Client: My target is a bacterial SnoaL-like domain-containing protein: MSMENQKDITLQFNEAITNQDIDGLAVLMTDDHVFIDSANTEFRGKDKALQAWQGFFEAFPEYKNVFDQVEAKTDTVVILGHSICPSNKELDGPAIWTAKVEGDKLAEWRVYEDTSENRKKLGIAG

My starting binder is a nanobody: DVQLVESGGGLVQPGGSLRLSCAASESILKTNSMAWYRQGPGEQRELVAVISIRGNTLYADSVKGRFTISRDNAKNMVYLLMSNLRPEDTAVYYCNRNSREPWGQGTQVTVSS

Predicted starting complex, target first:
Amino acid sequence: MSMENQKDITLQFNEAITNQDIDGLAVLMTDDHVFIDSANTEFRGKDKALQAWQGFFEAFPEYKNVFDQVEAKTDTVVILGHSICPSNKELDGPAIWTAKVEGDKLAEWRVYEDTSENRKKLGIAG
Amino acid sequence: DVQLVESGGGLVQPGGSLRLSCAASESILKTNSMAWYRQGPGEQRELVAVISIRGNTLYADSVKGRFTISRDNAKNMVYLLMSNLRPEDTAVYYCNRNSREPWGQGTQVTVSS
């Protein structure tokens, strides 16, 4: 599995999030997919993750992620960027994501607050 | 305004084939995975197949290996090629994105012995 393939799958996952495309998310998830939000809440299993995304899209239909930098490492894609959500300032600002790809699907999607502590943990300069 | 127009249904014998077509607006196709759903008499609508914007697919277990979903963005079309049809495939077939209103009128597929 190439690093370019990992980036491409990760970008497709974000396109599905931005477009509120639940079916598109489902196509890209492994059966044992896990979603971890910025509060470290885990939604284990494809069905639970999709239910979480459905609820999120209903609550925040304008939510979008903007990827500023995308770097694939051995088994993890690290993304720096920000989220746009004018109706909720807690969702409107800098963020870090990580994605773990298995084959042609995402096994894990994780969101971190963009803090110096998390940048250090994730090996991000600056 | 969303317009989804399904066609290609008909009466077919078991083991036969049909190709369903869905005309969808360019704006929908650019931003959505597209899917086929079906609804038998007295049943809830169920997902049959999904094709993502980039062409990745997902199928219900009941149709894997028999049905093929495809999309042609240049023609604003989504297709469902159905092979080895069975009586239990009898239903009205709909195309949509994420089960959102509005739905099209659907196209009836009837598989009779």

Where does it sit?

Consultant: On a largely helical, acidic surface that includes target D8, E15, D21 and D23, with a nonpolar spot at V27. Numbering runs sequentially along each chain, not by an antibody scheme. All structures and binding effects here are predictions and may be mistaken.

Client: For the first round, should I prioritize S33Y when choosing which binders to make?

Consultant: No, predicted binding falls sharply. Binder S33, in CDR1, hydrogen-bonds to target D21 through both backbone and side chain, rests against D23 and bonds to the backbone of G24. With tyrosine, no reliable pose emerges. Its ring is probably too bulky for such a close fit.

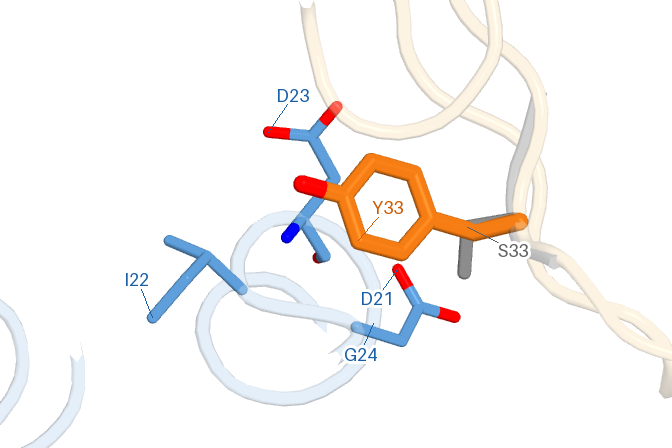
S33Y overlaid on the earlier pose near target D21, D23 and G24, with the old side chain gray, the new one orange and target residues blue. These views use one predicted model apiece and draw its polar contacts as dashes; a bond that most other predictions lack is treated as absent in the text.

Client: Does L58R with N98L leave binding intact?

Consultant: No, the pair is predicted to impair it severely, leaving the placement uncertain. Binder L58, in CDR2, lies against target V27, while N98, in CDR3, hydrogen-bonds to target D21 and the backbone of I22 and D23. Leucine's side chain cannot make hydrogen bonds, and arginine puts charge beside a nonpolar spot. Either could be responsible.

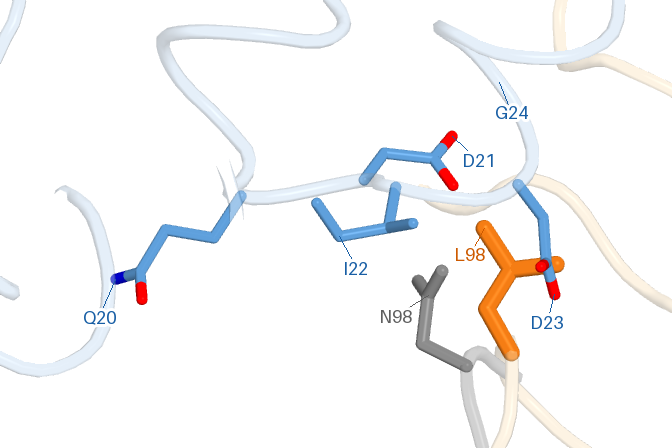
N98L overlaid on the earlier pose, beside target Q20 through G24.

Client: Summarise the binding consequence of N56R.

Consultant: Enhanced binding, as modelled. In CDR2, binder N56 hydrogen-bonds to target Q12. Arginine instead lies along target V27 and L28 and reaches D104, forming a salt bridge and a hydrogen bond to its backbone. That reach and charge seem to outweigh the loss of a salt bridge between binder R54 and target D8. The N56R variant becomes the best design so far.

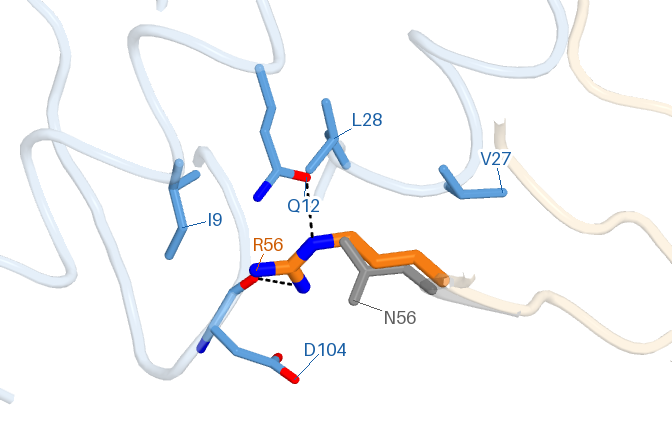
N56R among target Q12, V27, L28 and D104.

Client: With N98Y added, does it retain, exceed or fall short of its present binding?

Consultant: It falls far short in the prediction, with no dependable pose. Binder N98 nestles against target D21, I22 and D23, where its small amide can both donate and accept hydrogen bonds. Tyrosine likely cannot reproduce that geometry.

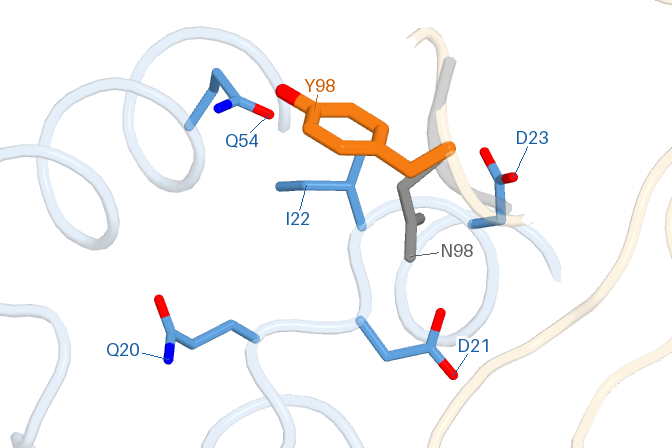
N98Y overlaid on the earlier pose, near target D21, I22 and D23.

Client: Evaluate the effect of S33L with L58I on affinity.

Consultant: Predicted affinity drops steeply, and the binder has no convincing placement. Leucine removes the hydroxyl that binder S33 offers around target D21 and G24. Isoleucine reshapes the side chain at 58, which touches target A26 and V27. I suspect the first mutation more, but they are not separated here.

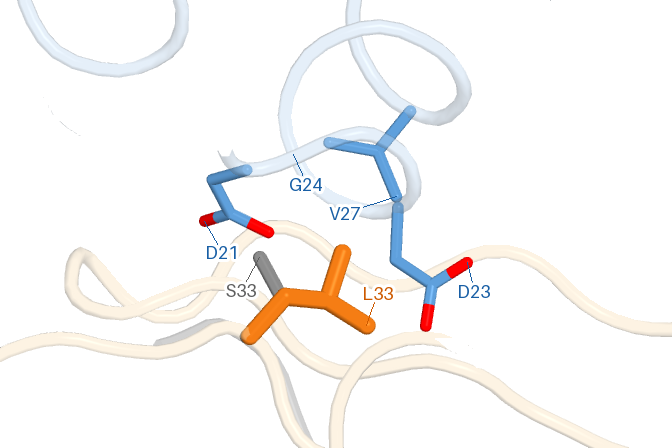
S33L overlaid on the earlier pose, near target D21, D23, G24 and V27.

Client: What happens to binding with R97G and R100V in CDR3?

Consultant: It likely goes down a long way, and no trustworthy pose remains. Binder R97 only grazes target D23, while R100 hydrogen-bonds to the backbone of target Q20. The pair removes positive charge near an acidic surface, and glycine may loosen the loop.

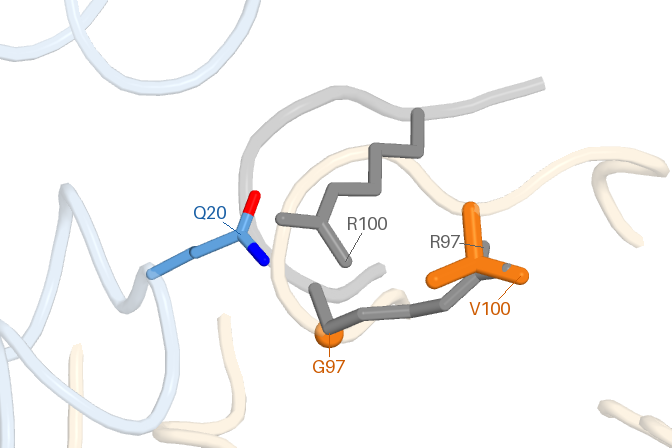
R97G and R100V, with target Q20.

Client: Should I prioritize R56Y?

Consultant: No, computed binding is much weaker, without a settled pose. Tyrosine could in principle cover target V27 and L28 as binder R56 does, but it cannot form the salt bridge to D104. That suggests nonpolar contact is not enough here.

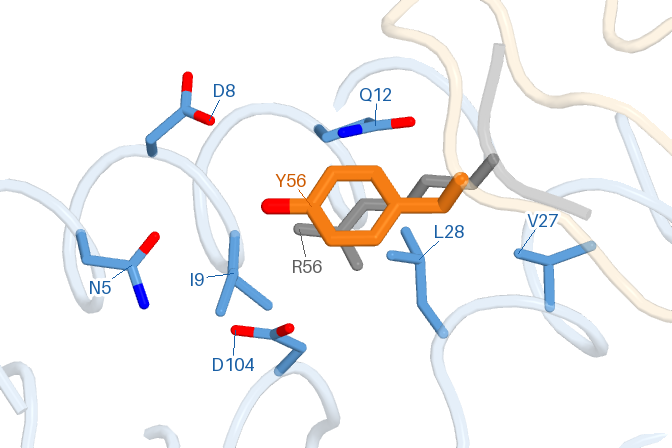
R56Y amid target D8, Q12, V27, L28 and D104.

Client: Does N32Y with R100K leave binding intact?

Consultant: Yes, and it is predicted to improve it. In CDR1, binder N32 just brushes target D21, and tyrosine only skims N19 and D21. K100 keeps the positive charge but loses the bond to target Q20, with no lasting contact in its place.

The gains lie elsewhere: binder T31 settles against target N19 and recovers a backbone hydrogen bond to it, and binder I53 meets target E15. The loops may seat better, though neither mutation can be credited alone. Both join N56R in the best design so far.

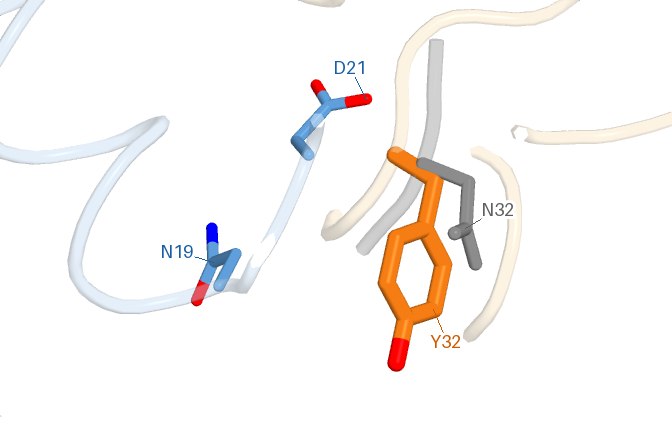
N32Y beside target N19 and D21.

Client: What is the binding consequence of R56K with L58E?

Consultant: Reduced binding, in the model. Binder K56 keeps the contacts with target V27 and L28 and the salt bridge to D104, and touches K105, but lacks arginine's hydrogen bonds to Q12 and the D104 backbone. Binder E58 still meets target V27 and gains a salt bridge to K105, while losing A26. The new charge pair apparently does not repay those losses, so R56 and L58 stay.

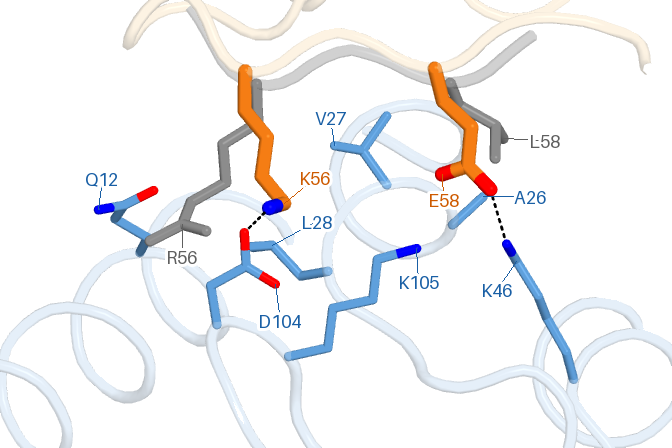
R56K and L58E near target Q12, A26, V27, D104 and K105.

Client: How does Y32R with S33N compare with the best design so far?

Consultant: It is predicted to fall well short, with no clear docking position. Binder Y32 has only glancing contact with target N19 and D21, whereas S33 is closely bonded to D21 and G24. Asparagine is polar but larger than serine and may not fit, though the arginine could also contribute.

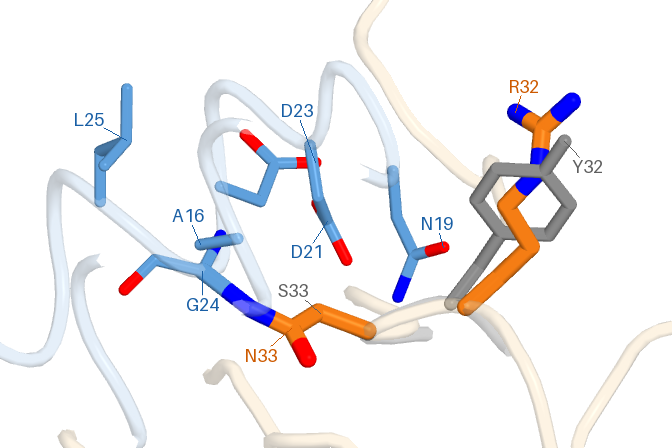
Y32R and S33N near target N19, D21, D23 and G24.

Client: What is the effect of R97K on affinity?

Consultant: Computed affinity decreases greatly. Either side chain makes only marginal contact with target D23, and the charge is unchanged, so direct contacts explain little. However, neighbouring binder N98 loses its hydrogen bond to target D21. R97 may help hold CDR3 in shape.

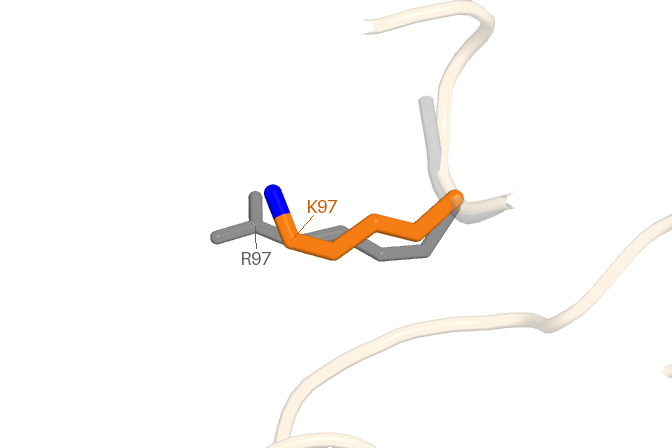
R97K, with no target residue close enough to be drawn.

Client: What happens to binding with S33T and S52N?

Consultant: It likely drops heavily, and the pose becomes unreliable. Threonine keeps binder S33's hydroxyl but adds a methyl close to target D21, D23 and G24. In CDR2, binder S52 hardly reaches target V27, and asparagine brings a larger polar group toward that nonpolar residue. Crowding at either position is plausible.

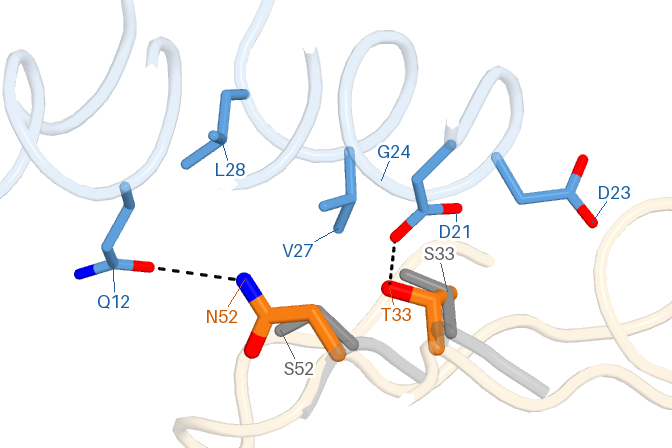
S33T and S52N near target D21, D23, G24 and V27.

Client: Should I prioritize S52T?

Consultant: Yes, predicted binding rises. Binder T52 sits against target V27, which serine scarcely touched, and the added methyl probably fills a small gap. Binder R56 also shifts, giving up target V27, L28 and the D104 backbone, but gaining a salt bridge to D8 while keeping the one to D104. S52T is carried forward with N32Y, N56R and R100K.

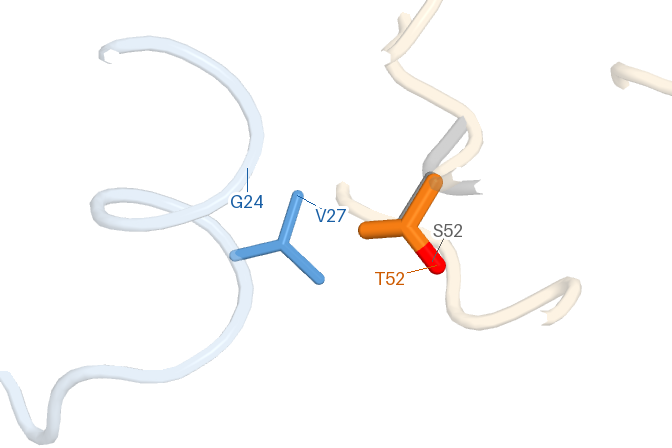
S52T beside target G24 and V27.

Client: Does R56I leave binding intact?

Consultant: No, the expected loss is large, and no credible pose is found. Binder R56 now pairs with target D8 and D104 and hydrogen-bonds to Q12. Isoleucine is short and uncharged and can do none of this, which probably explains the fall.

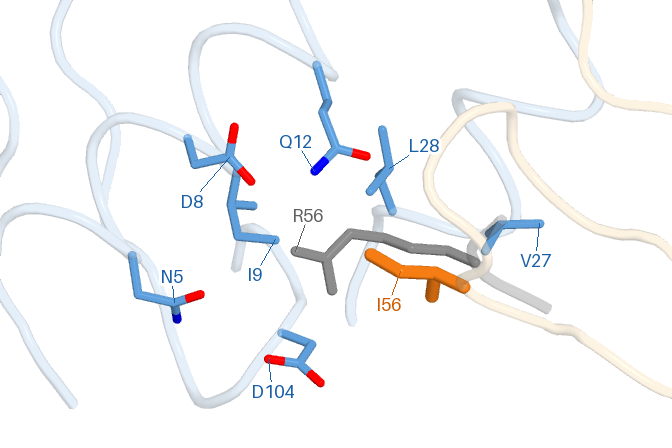
R56I amid target D8, Q12, V27, L28 and D104.

Client: Summarise the binding consequence of N98L by itself.

Consultant: Greatly reduced binding is predicted, with the placement unresolved. Leucine is close to asparagine in size but lacks the amide that binder N98 presents to target D21 and the I22 and D23 backbone. Polarity therefore seems to matter here. This mutation could have sufficed for the earlier fall alongside L58R.

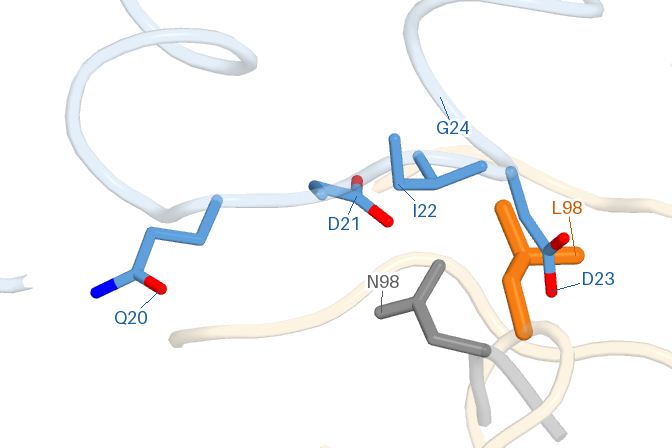
N98L overlaid on the earlier pose, near target D21, I22 and D23.

Client: Does S33R retain, exceed or fall short of the binding of the best design so far?

Consultant: It falls far short as computed, with no well-defined pose. A positive charge might seem suited to target D21 and D23, but binder S33 tucks right against them and the G24 backbone. There is probably no room for arginine.

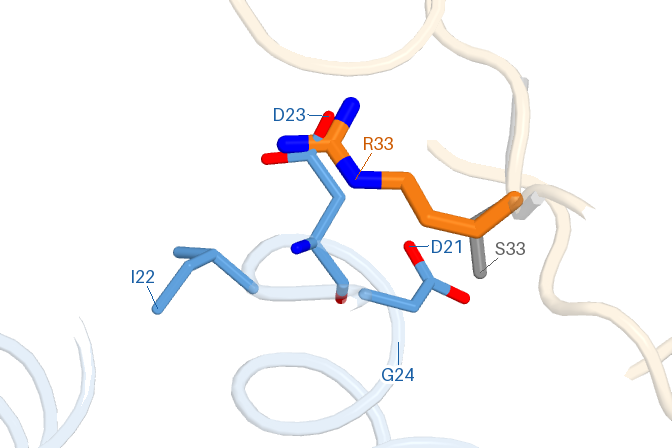
S33R overlaid on the earlier pose, beside target D21 through G24.

Client: Which design comes out best overall?

Consultant: The one carrying N32Y, S52T, N56R and R100K. Its predicted binding is far better than the starting design's, and its interface is modelled with confidence: DVQLVESGGGLVQPGGSLRLSCAASESILKTYSMAWYRQGPGEQRELVAVITIRGRTLYADSVKGRFTISRDNAKNMVYLLMSNLRPEDTAVYYCNRNSKEPWGQGTQVTVSS

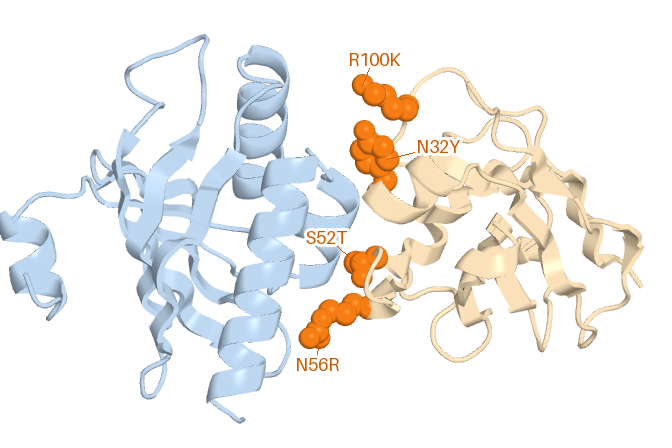
The final complex, with the target pale blue, the binder pale orange and the side chains that differ from the start as orange spheres.

Client: So what does this target want from a binder?

Consultant: The predictions favor small, precise polar groups against target D21 through G24: binder S33 and N98, supported by Y37 bonding to D23. Around target V27, they favor modest nonpolar contact from binder V50, T52 and L58. The acidic residues farther along suit long, positive side chains, with binder R56 reaching target D8, Q12 and D104, and R54 pairing with E15. Binder T31 and I53 add contact at target N19 and E15. Y32 and K100 are favored as a pair, though neither makes a firm contact itself.

The same predictions argue against enlarging S33, putting leucine or tyrosine at 98, or removing the charge at 56. They also favor keeping R97, where even lysine is costly despite how little that position touches the target.